Interviewer: The target is a cupredoxin from leotiomyceta: MVAFTNIAVAATAILGFASAAPSAAPPTGVIHRIFAGSTTANKGLHFEPENVVAEIGDLIEFHFLPKNHTMTQSSFDKPCEPLAGGIFSGFNFQTPAGEANNVFTFTVQNKEPFWYYCSQTAGDHCQSGMSGVINQNFNSPNTLTAYKAKAVGTTTKQPSANPLDSQGGQIVPNKAL

The starting design is a 63-residue minibinder: MEKTMEEYLARAKAGEYTPEEIYDIMEDLFMEVLKNPALQEAFDRVNAEMLAIIKEQERRAAQ

A model of the two together, with the target as the first chain:
């Protein structure tokens, strides 16, 4: 009987689903929001949270409070100095009150400890303890507390001659506004 | 703007500002430097002198 033709058509329709499996799978990463600046902590010279555990594929999203902060990637050994080719937000998030209109984002690429600081030199933000870490190795003596201690007495360096030039991330609208 | 920076510094040396006010002044001045990079050298000197004033004021307050 011709019933096989109807089964073959149904099987063909099922096989058609395999070609529709796009690489645009559902989002898999968590968004980690970090505030650069504070209304209460350390005279505003603070990242909250300072210590973040993130997975590969997670999004890091920096929100900027008053007045003019950066996030600047560093090595542990050279606090307040930029990592060559590292991530830098630039001085693109100045705000007189509340959150800046844009945020700075990047995707976590590996589980290695990611050290960062604010490169604002007016008031020596990095030397005053304005730094943070993503994926600190808790079995290592290289802690955020140790990073902040090493930062005392150092001189802040910028990643580039143009302080507005960001690298390694994206500047996008702040959807919380 | 360089004259404005020098005026702020002179008034800070005269004791007219708290540490908090000095921080605010320096951040506002840094915003002006972003608009005019030729001001960077003057700003770096004034910032260093202002921080020295803050450290001395905080040292005295801790005694």
């Amino acid at each position: 009987m011709v019933a096989f033709t109807n089964i073959a058509v149904a099987a063909t329709a099922i096989l058609g689903f395999a070609s529709a499996a796009p690489s645009a799978a559902p989002p898999t990463g968590v968004i980690h929001r970090i505030f650069a600046g504070s209304t209460t902590a350390n005279k505003g010279l603070h990242f909250e949270p300072e210590n973040v555990v993130a997975e590969i594929g997670d999004l890091i999203e920096f929100h900027f409070l008053p007045k003019n902060h950066t996030m600047t990637q560093s090595s542990f050994d050279k606090p307040c100095e930029p990592l060559a080719g590292g991530i830098f937000s630039g001085f693109n998030f100045q705000t007189p009150a509340g959150e800046a209109n844009n945020v700075f984002t990047f995707t976590v690429q590996n589980k290695e400890p990611f050290w960062y600081y604010c490169s604002q030199t007016a008031g020596d933000h990095c030397q005053s303890g304005m730094s943070g870490v993503i994926n600190q190795n808790f079995n290592s003596p290289n802690t955020l507390t140790a990073y902040k201690a090493k930062a005392v007495g150092t001189t802040t360096k910028q990643p580039s001659a143009n302080p507005l030039d960001s690298q390694g991330g994206q500047i996008v609208p702040n959807k919380a506004l | 703007m360089e004259k404005t920076m020098e005026e702020y510094l002179a008034r800070a040396k005269a004791g007219e500002y708290t540490p908090e006010e000095i921080y605010d002044i320096m951040e506002d001045l840094f915003m002006e430097v972003l608009k005019n990079p030729a001001l960077q050298e003057a700003f770096d000197r004034v910032n260093a002198e202002m921080l020295a004033i803050i450290k001395e004021q905080e040292r005295r307050a801790a005694q």

Where do the two meet?

Designer: The binder's second and third helices lie against target loops. On helix 2, F30, M31 and L34 cover a patch formed by target F91, Q94, Q120 and P163, while D24 and D28 pair with target K67. Helix 3 runs along target T121 to D124 and reaches K43. All structures and outcomes here come from computed models of the interface, not from measurement.

Interviewer: What does the binder mutant M31F/F43L/L51H do?

Designer: It is predicted to be very harmful. Originally, M31 rests on target Q94, F43 on A122, and L51 on G123 and D124. The replacements reshape three hydrophobic contacts and make one more polar, but the mutant cannot be placed reliably, so its contacts are unknown. The start remains the incumbent, our best design so far.

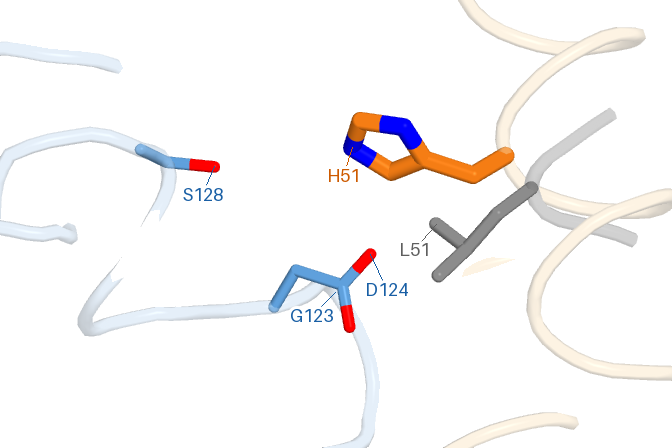
Binder L51H near target G123, D124 and S128, with the old side chain gray, the new one orange and target residues blue. The close-ups each come from a single predicted structure, whose polar contacts are dashed; the discussion ignores those that don't recur across predictions.

Interviewer: How about E27G/D28V/F30Y, all on helix 2?

Designer: The calculation strongly disfavors it. It removes the carboxylates that hydrogen-bond to target H125 and pair with K67, and adds a hydroxyl to the ring lying against target F91 and Q120. Glycine may also loosen the helix, though these effects cannot be separated.

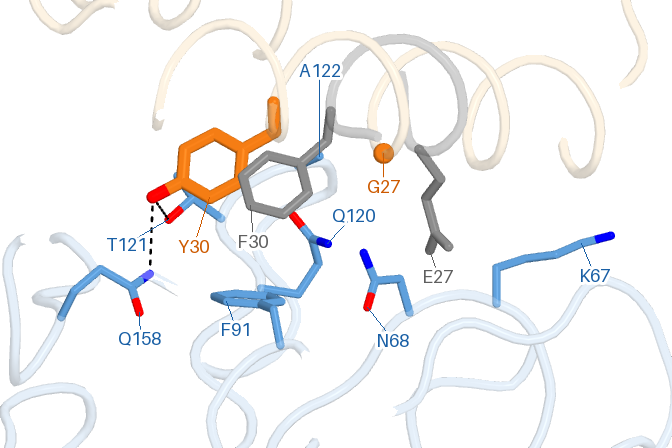
Binder F30Y and E27G, with target K67, F91 and Q120.

Interviewer: And E27R/F30L/E58Q?

Designer: It is predicted to bind much worse. Arginine reverses the charge facing target H125, leucine replaces the ring beside target F91, and glutamine gives up the charge behind E58's salt bridge to target K43. Any of these could contribute.

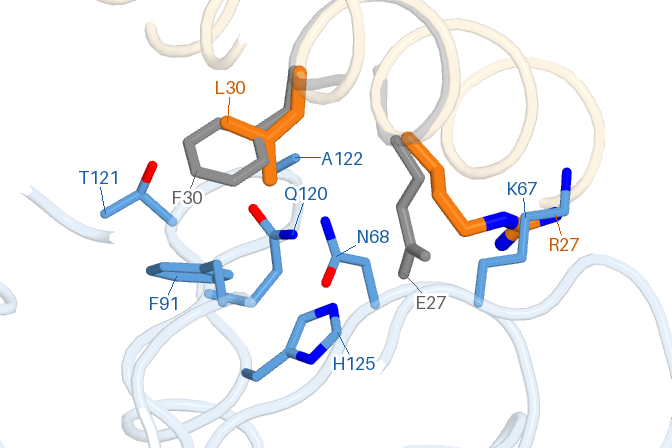
Binder F30L and E27R laid onto the earlier design's pose, near target F91, Q120 and H125.

Interviewer: What happens with E27D/A38E/N47E?

Designer: That mutant is predicted to be damaging. Aspartate shortens the reach toward target H125. On helix 3, A38 has no lasting target contact, whereas N47 hydrogen-bonds to the backbone of target T121 and G123, where glutamate would bring extra length and a charge.

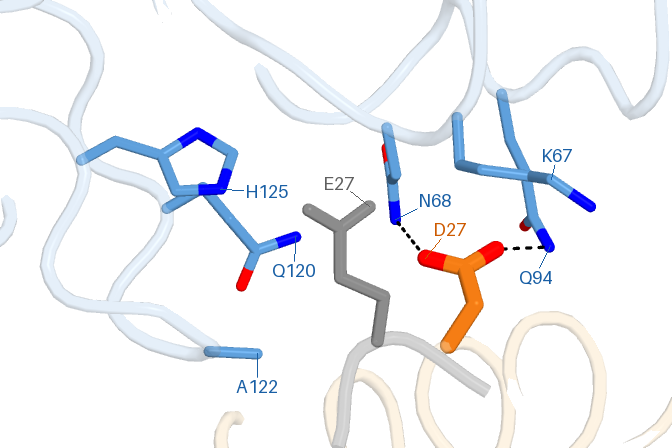
Binder E27D among target K67, Q120 and H125.

Interviewer: What about N47S alone?

Designer: The calculation disfavors it. Serine is still polar, but it is probably too short to span the two target backbone sites that asparagine links. That is an inference, since the mutant's position is uncertain.

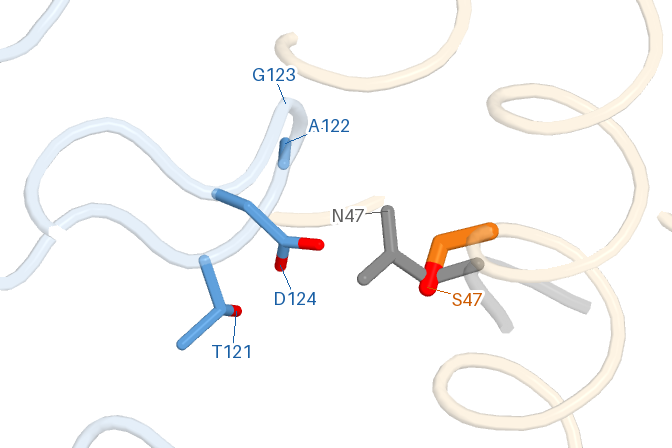
Binder N47S beside target T121 to D124.

Interviewer: One helical turn away, how does F43V fare?

Designer: Worse binding is predicted. The incumbent's ring lies over target A122, whose tiny side chain lets a broad partner approach the loop. Valine probably covers less of that surface, and its branching suits a helix less well.

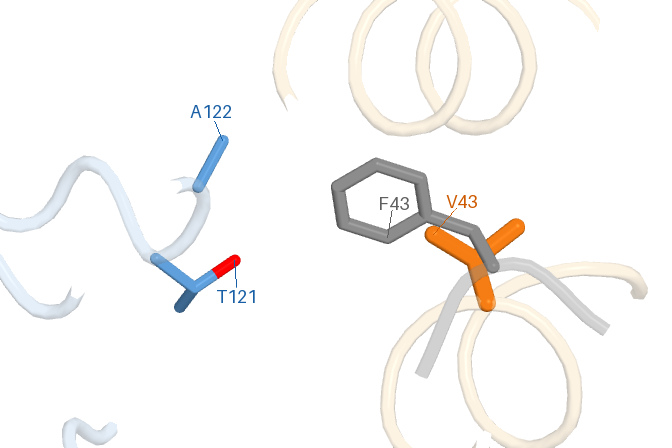
Binder F43V next to target T121 and A122.

Interviewer: And Y23F/M31Y/E58K?

Designer: It is predicted to be harmful. Binder position 23 loses its hydroxyl near target G123, and a rigid ring replaces flexible methionine at target Q94. Lysine also puts a like charge opposite target K43. Repulsion is plausible, but this combination doesn't isolate it.

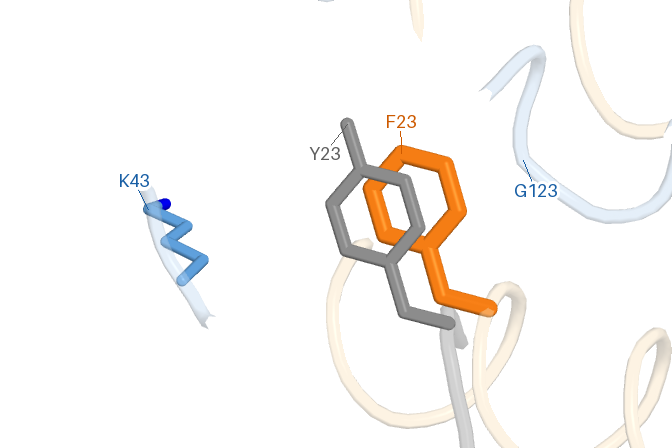
Binder Y23F with target K43 and G123.

Interviewer: What comes of M26Y?

Designer: It is disfavored by the calculation. M26, on helix 2, only grazes target A122, so the contacts explain little. There may simply be no room for a stiff aromatic side chain.

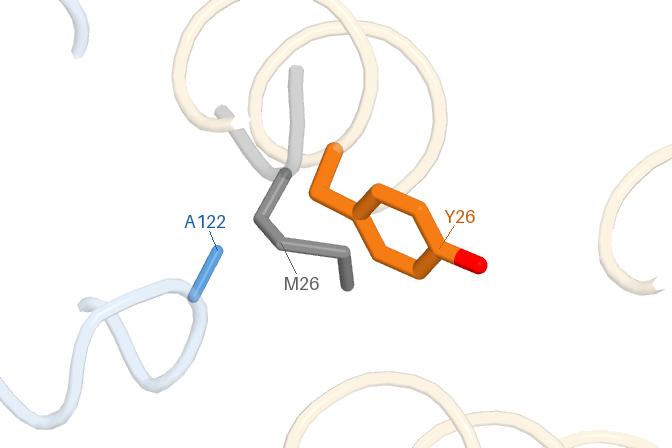
Binder M26Y near target A122.

Interviewer: How does F30E/M31E/V46Q compare?

Designer: It is predicted to be severely damaging. F30 and M31 lie against target F91, Q120 and Q94, and burying two carboxylates there would probably be costly because they must shed water. V46, on helix 3, has no consistent partner on the target.

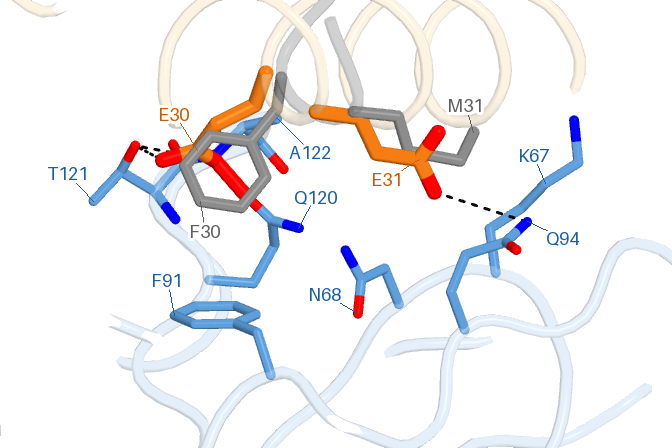
Binder F30E and M31E facing target F91, Q94 and Q120.

Interviewer: What does F43N give?

Designer: This one is predicted to bind worse. A small polar amide replaces the ring over target A122. As with valine, the likely cost is lost hydrophobic coverage.

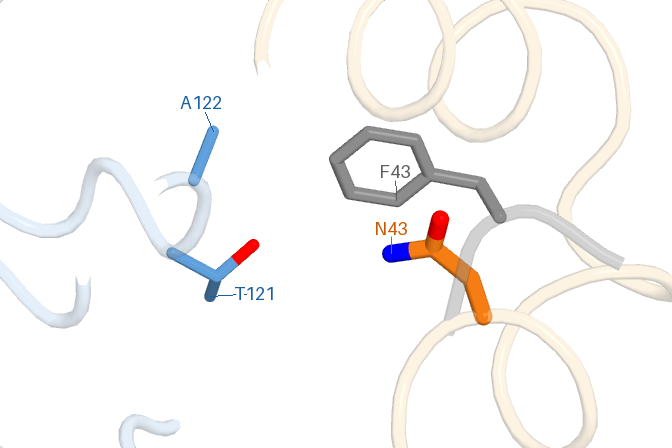
Binder F43N beside target T121 and A122.

Interviewer: And E27A by itself?

Designer: The replacement is predicted to be harmful. Alanine suits a helix, but it cannot hydrogen-bond to target H125, and it removes a negative charge near target K67. Glutamate's reach, its charge or both may matter.

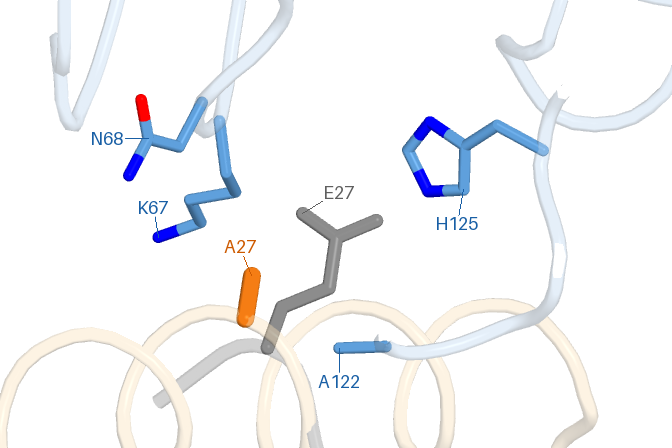
Binder E27A with target K67, N68 and H125.

Interviewer: What is the outcome for N47D?

Designer: The calculation disfavors it. Aspartate has nearly asparagine's shape, but its side chain cannot donate a hydrogen bond to a backbone carbonyl. Taken with serine, this suggests that the target loop at T121 and G123 prefers a donor of a particular length.

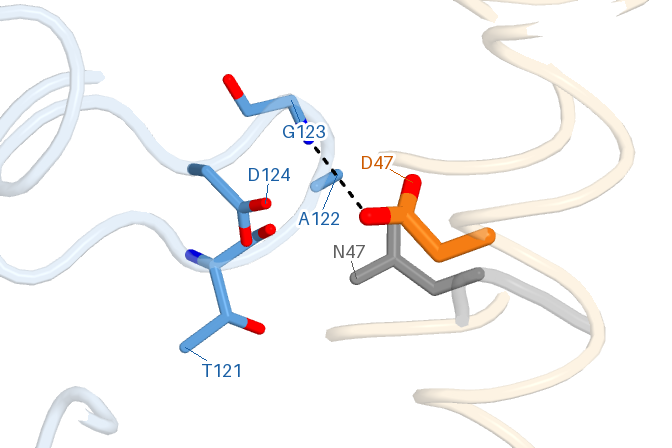
Binder N47D near target T121, G123 and D124.

Interviewer: And F43L on its own?

Designer: It is predicted to be damaging. Leucine is hydrophobic and comfortable in a helix, so those qualities seem insufficient. All three replacements here point to a preference for a large, flat ring over target A122.

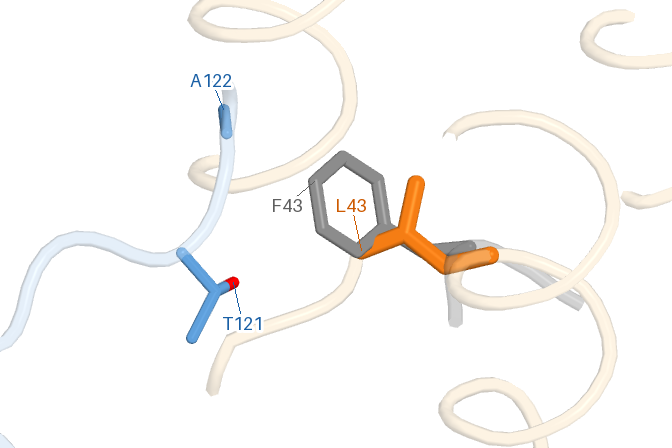
Binder F43L facing target T121 and A122.

Interviewer: How about E27W?

Designer: Binding is predicted to be worse. A bulky, neutral indole replaces the carboxylate directed at target H125. With alanine also disfavored, this polar spot appears to care about chemistry as well as size. None of the mutants so far has a dependable placement, and the start is still the incumbent.

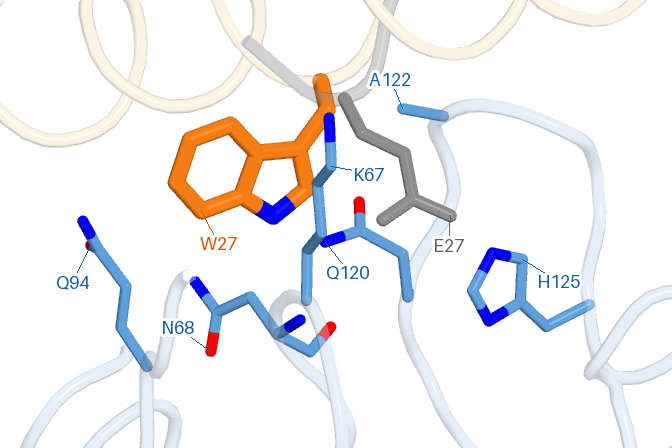
Binder E27W among target K67, Q120 and H125.

Interviewer: What does Y23D/D24Q/L34F do?

Designer: It is predicted to be highly advantageous and becomes the incumbent. Where Y23 leans on target G123, D23 forms a salt bridge with target K67. Binder position 24 trades its own salt bridge to that lysine for a hydrogen bond. F34 keeps leucine's contacts with target F91 and P163 and adds Q158 and A161, apparently filling that patch more fully.

Elsewhere, binder F30 gains contact with target T121, while E27 loses its hydrogen bond to target H125, so that bond is dispensable in this setting. The gain belongs to the three replacements jointly.

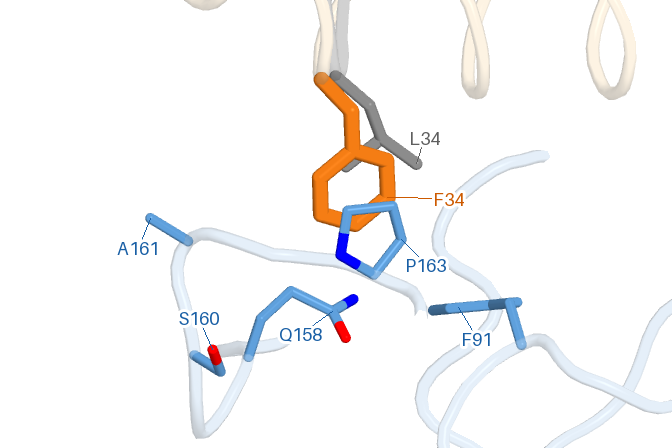
Binder L34F with target F91, Q158, A161 and P163, the old binder laid onto the new pose.

Interviewer: On that background, what about F30V?

Designer: It is predicted to be helpful, and it is carried forward. The ring's contacts with target F91, Q120 and T121 give way to valine against A122. Binder M26 now also settles against target A122, while Q24 loses its hydrogen bond to target K67. Perhaps the smaller side chain lets helix 2 sit more snugly on the loop.

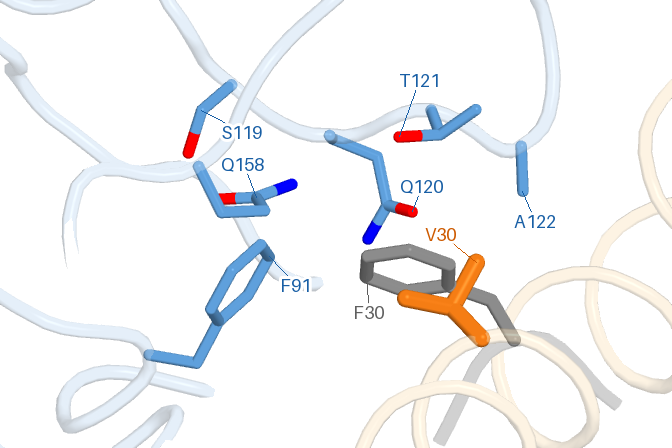
Binder F30V near target F91, Q120, T121 and A122.

Interviewer: How does E20D/E27R/L51M fare against this incumbent?

Designer: Much worse binding is predicted. In the incumbent, E20 on helix 2 lies along target K67 and forms a salt bridge with it, E27 touches target Q120, and L51 covers target G123 and D124. Shortening one acid and making another positive could disturb the pairing around that lysine, but there is no trustworthy placement to check, and methionine may contribute too.

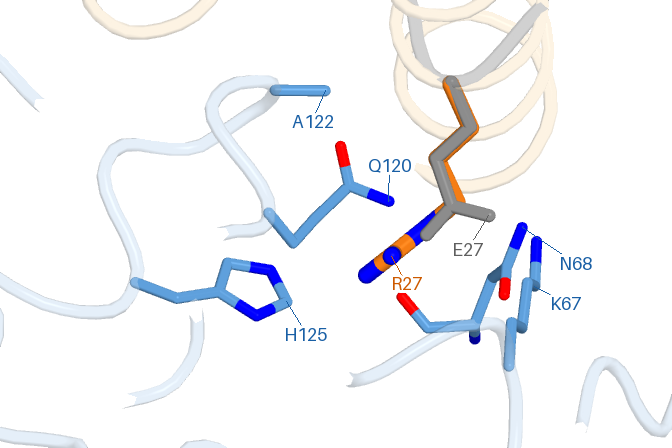
Binder E27R laid onto the earlier design's pose, with target K67, Q120 and H125.

Interviewer: And E27D/F34A/N47F?

Designer: The calculation heavily disfavors it. Aspartate shortens the side chain at target Q120, and alanine strips the ring from the patch around target F91 and P163. Phenylalanine cannot reproduce N47's hydrogen bonds, which in the incumbent also reach target D124. The mutant's position is unresolved, as is each replacement's share of the loss.

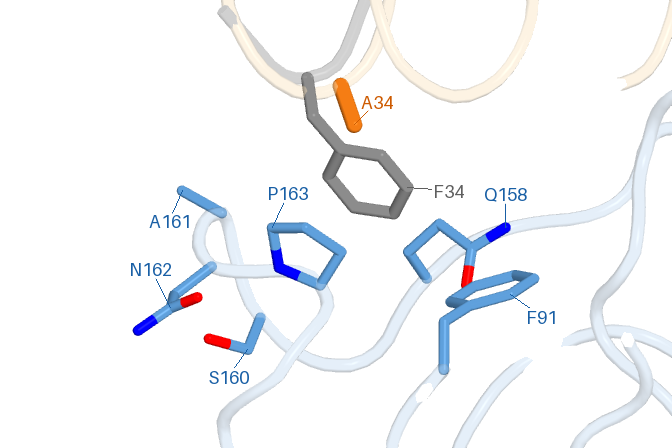
Binder F34A laid onto the earlier design's pose, near target F91, Q158, A161 and P163.

Interviewer: What if F34L alone restores the original leucine?

Designer: That is predicted to be very harmful, so the incumbent stays. Leucine still touches target F91, Q158 and P163 but misses A161, and binder F43 loses contact with target T121. This isolates the ring as important in the current design, probably because it fills the patch and helps seat both helices. It doesn't tell us what Y23D and D24Q contribute.

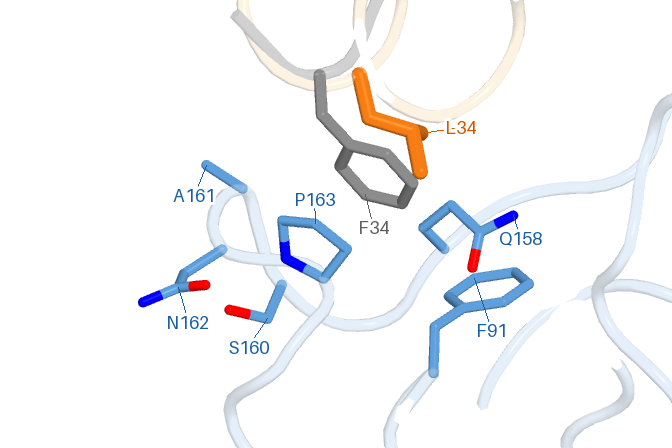
Binder F34L beside target F91, Q158, A161 and P163.

Interviewer: Which design is best overall?

Designer: Y23D/D24Q/F30V/L34F, which has a confidently modelled interface and is predicted to bind far better than the start: MEKTMEEYLARAKAGEYTPEEIDQIMEDLVMEVFKNPALQEAFDRVNAEMLAIIKEQERRAAQ

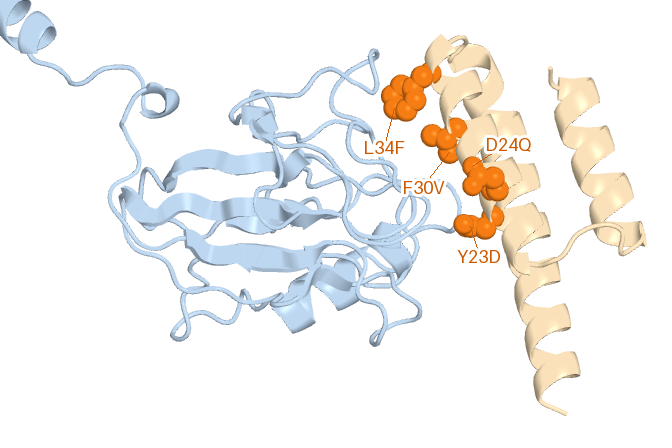
The whole final complex, with the target pale blue, the binder pale orange and the side chains that differ from the start as orange spheres.

Interviewer: So what does this target want from a binder?

Designer: The predictions favor two aromatic anchors: F34 against target F91, Q158, A161 and P163, and F43 over target T121 and A122. They also favor asparagine at binder position 47, bonding to the target's T121 and G123 backbone and to D124, and glutamate at binder position 27. With F34 present, compact valine is preferred to phenylalanine at position 30, alongside flexible M26. Single replacements support each of these choices.

The modelled interface also has acidic E20 and D23 at target K67, E58 at target K43, and hydrophobic M31 and L51 against the loops, though their individual worth is untested. The calculations argue against shrinking either aromatic anchor, shortening or charging N47, or putting tyrosine at position 26. Less directly, from combined replacements, they discourage arginine at binder position 27 and acids at 30 and 31.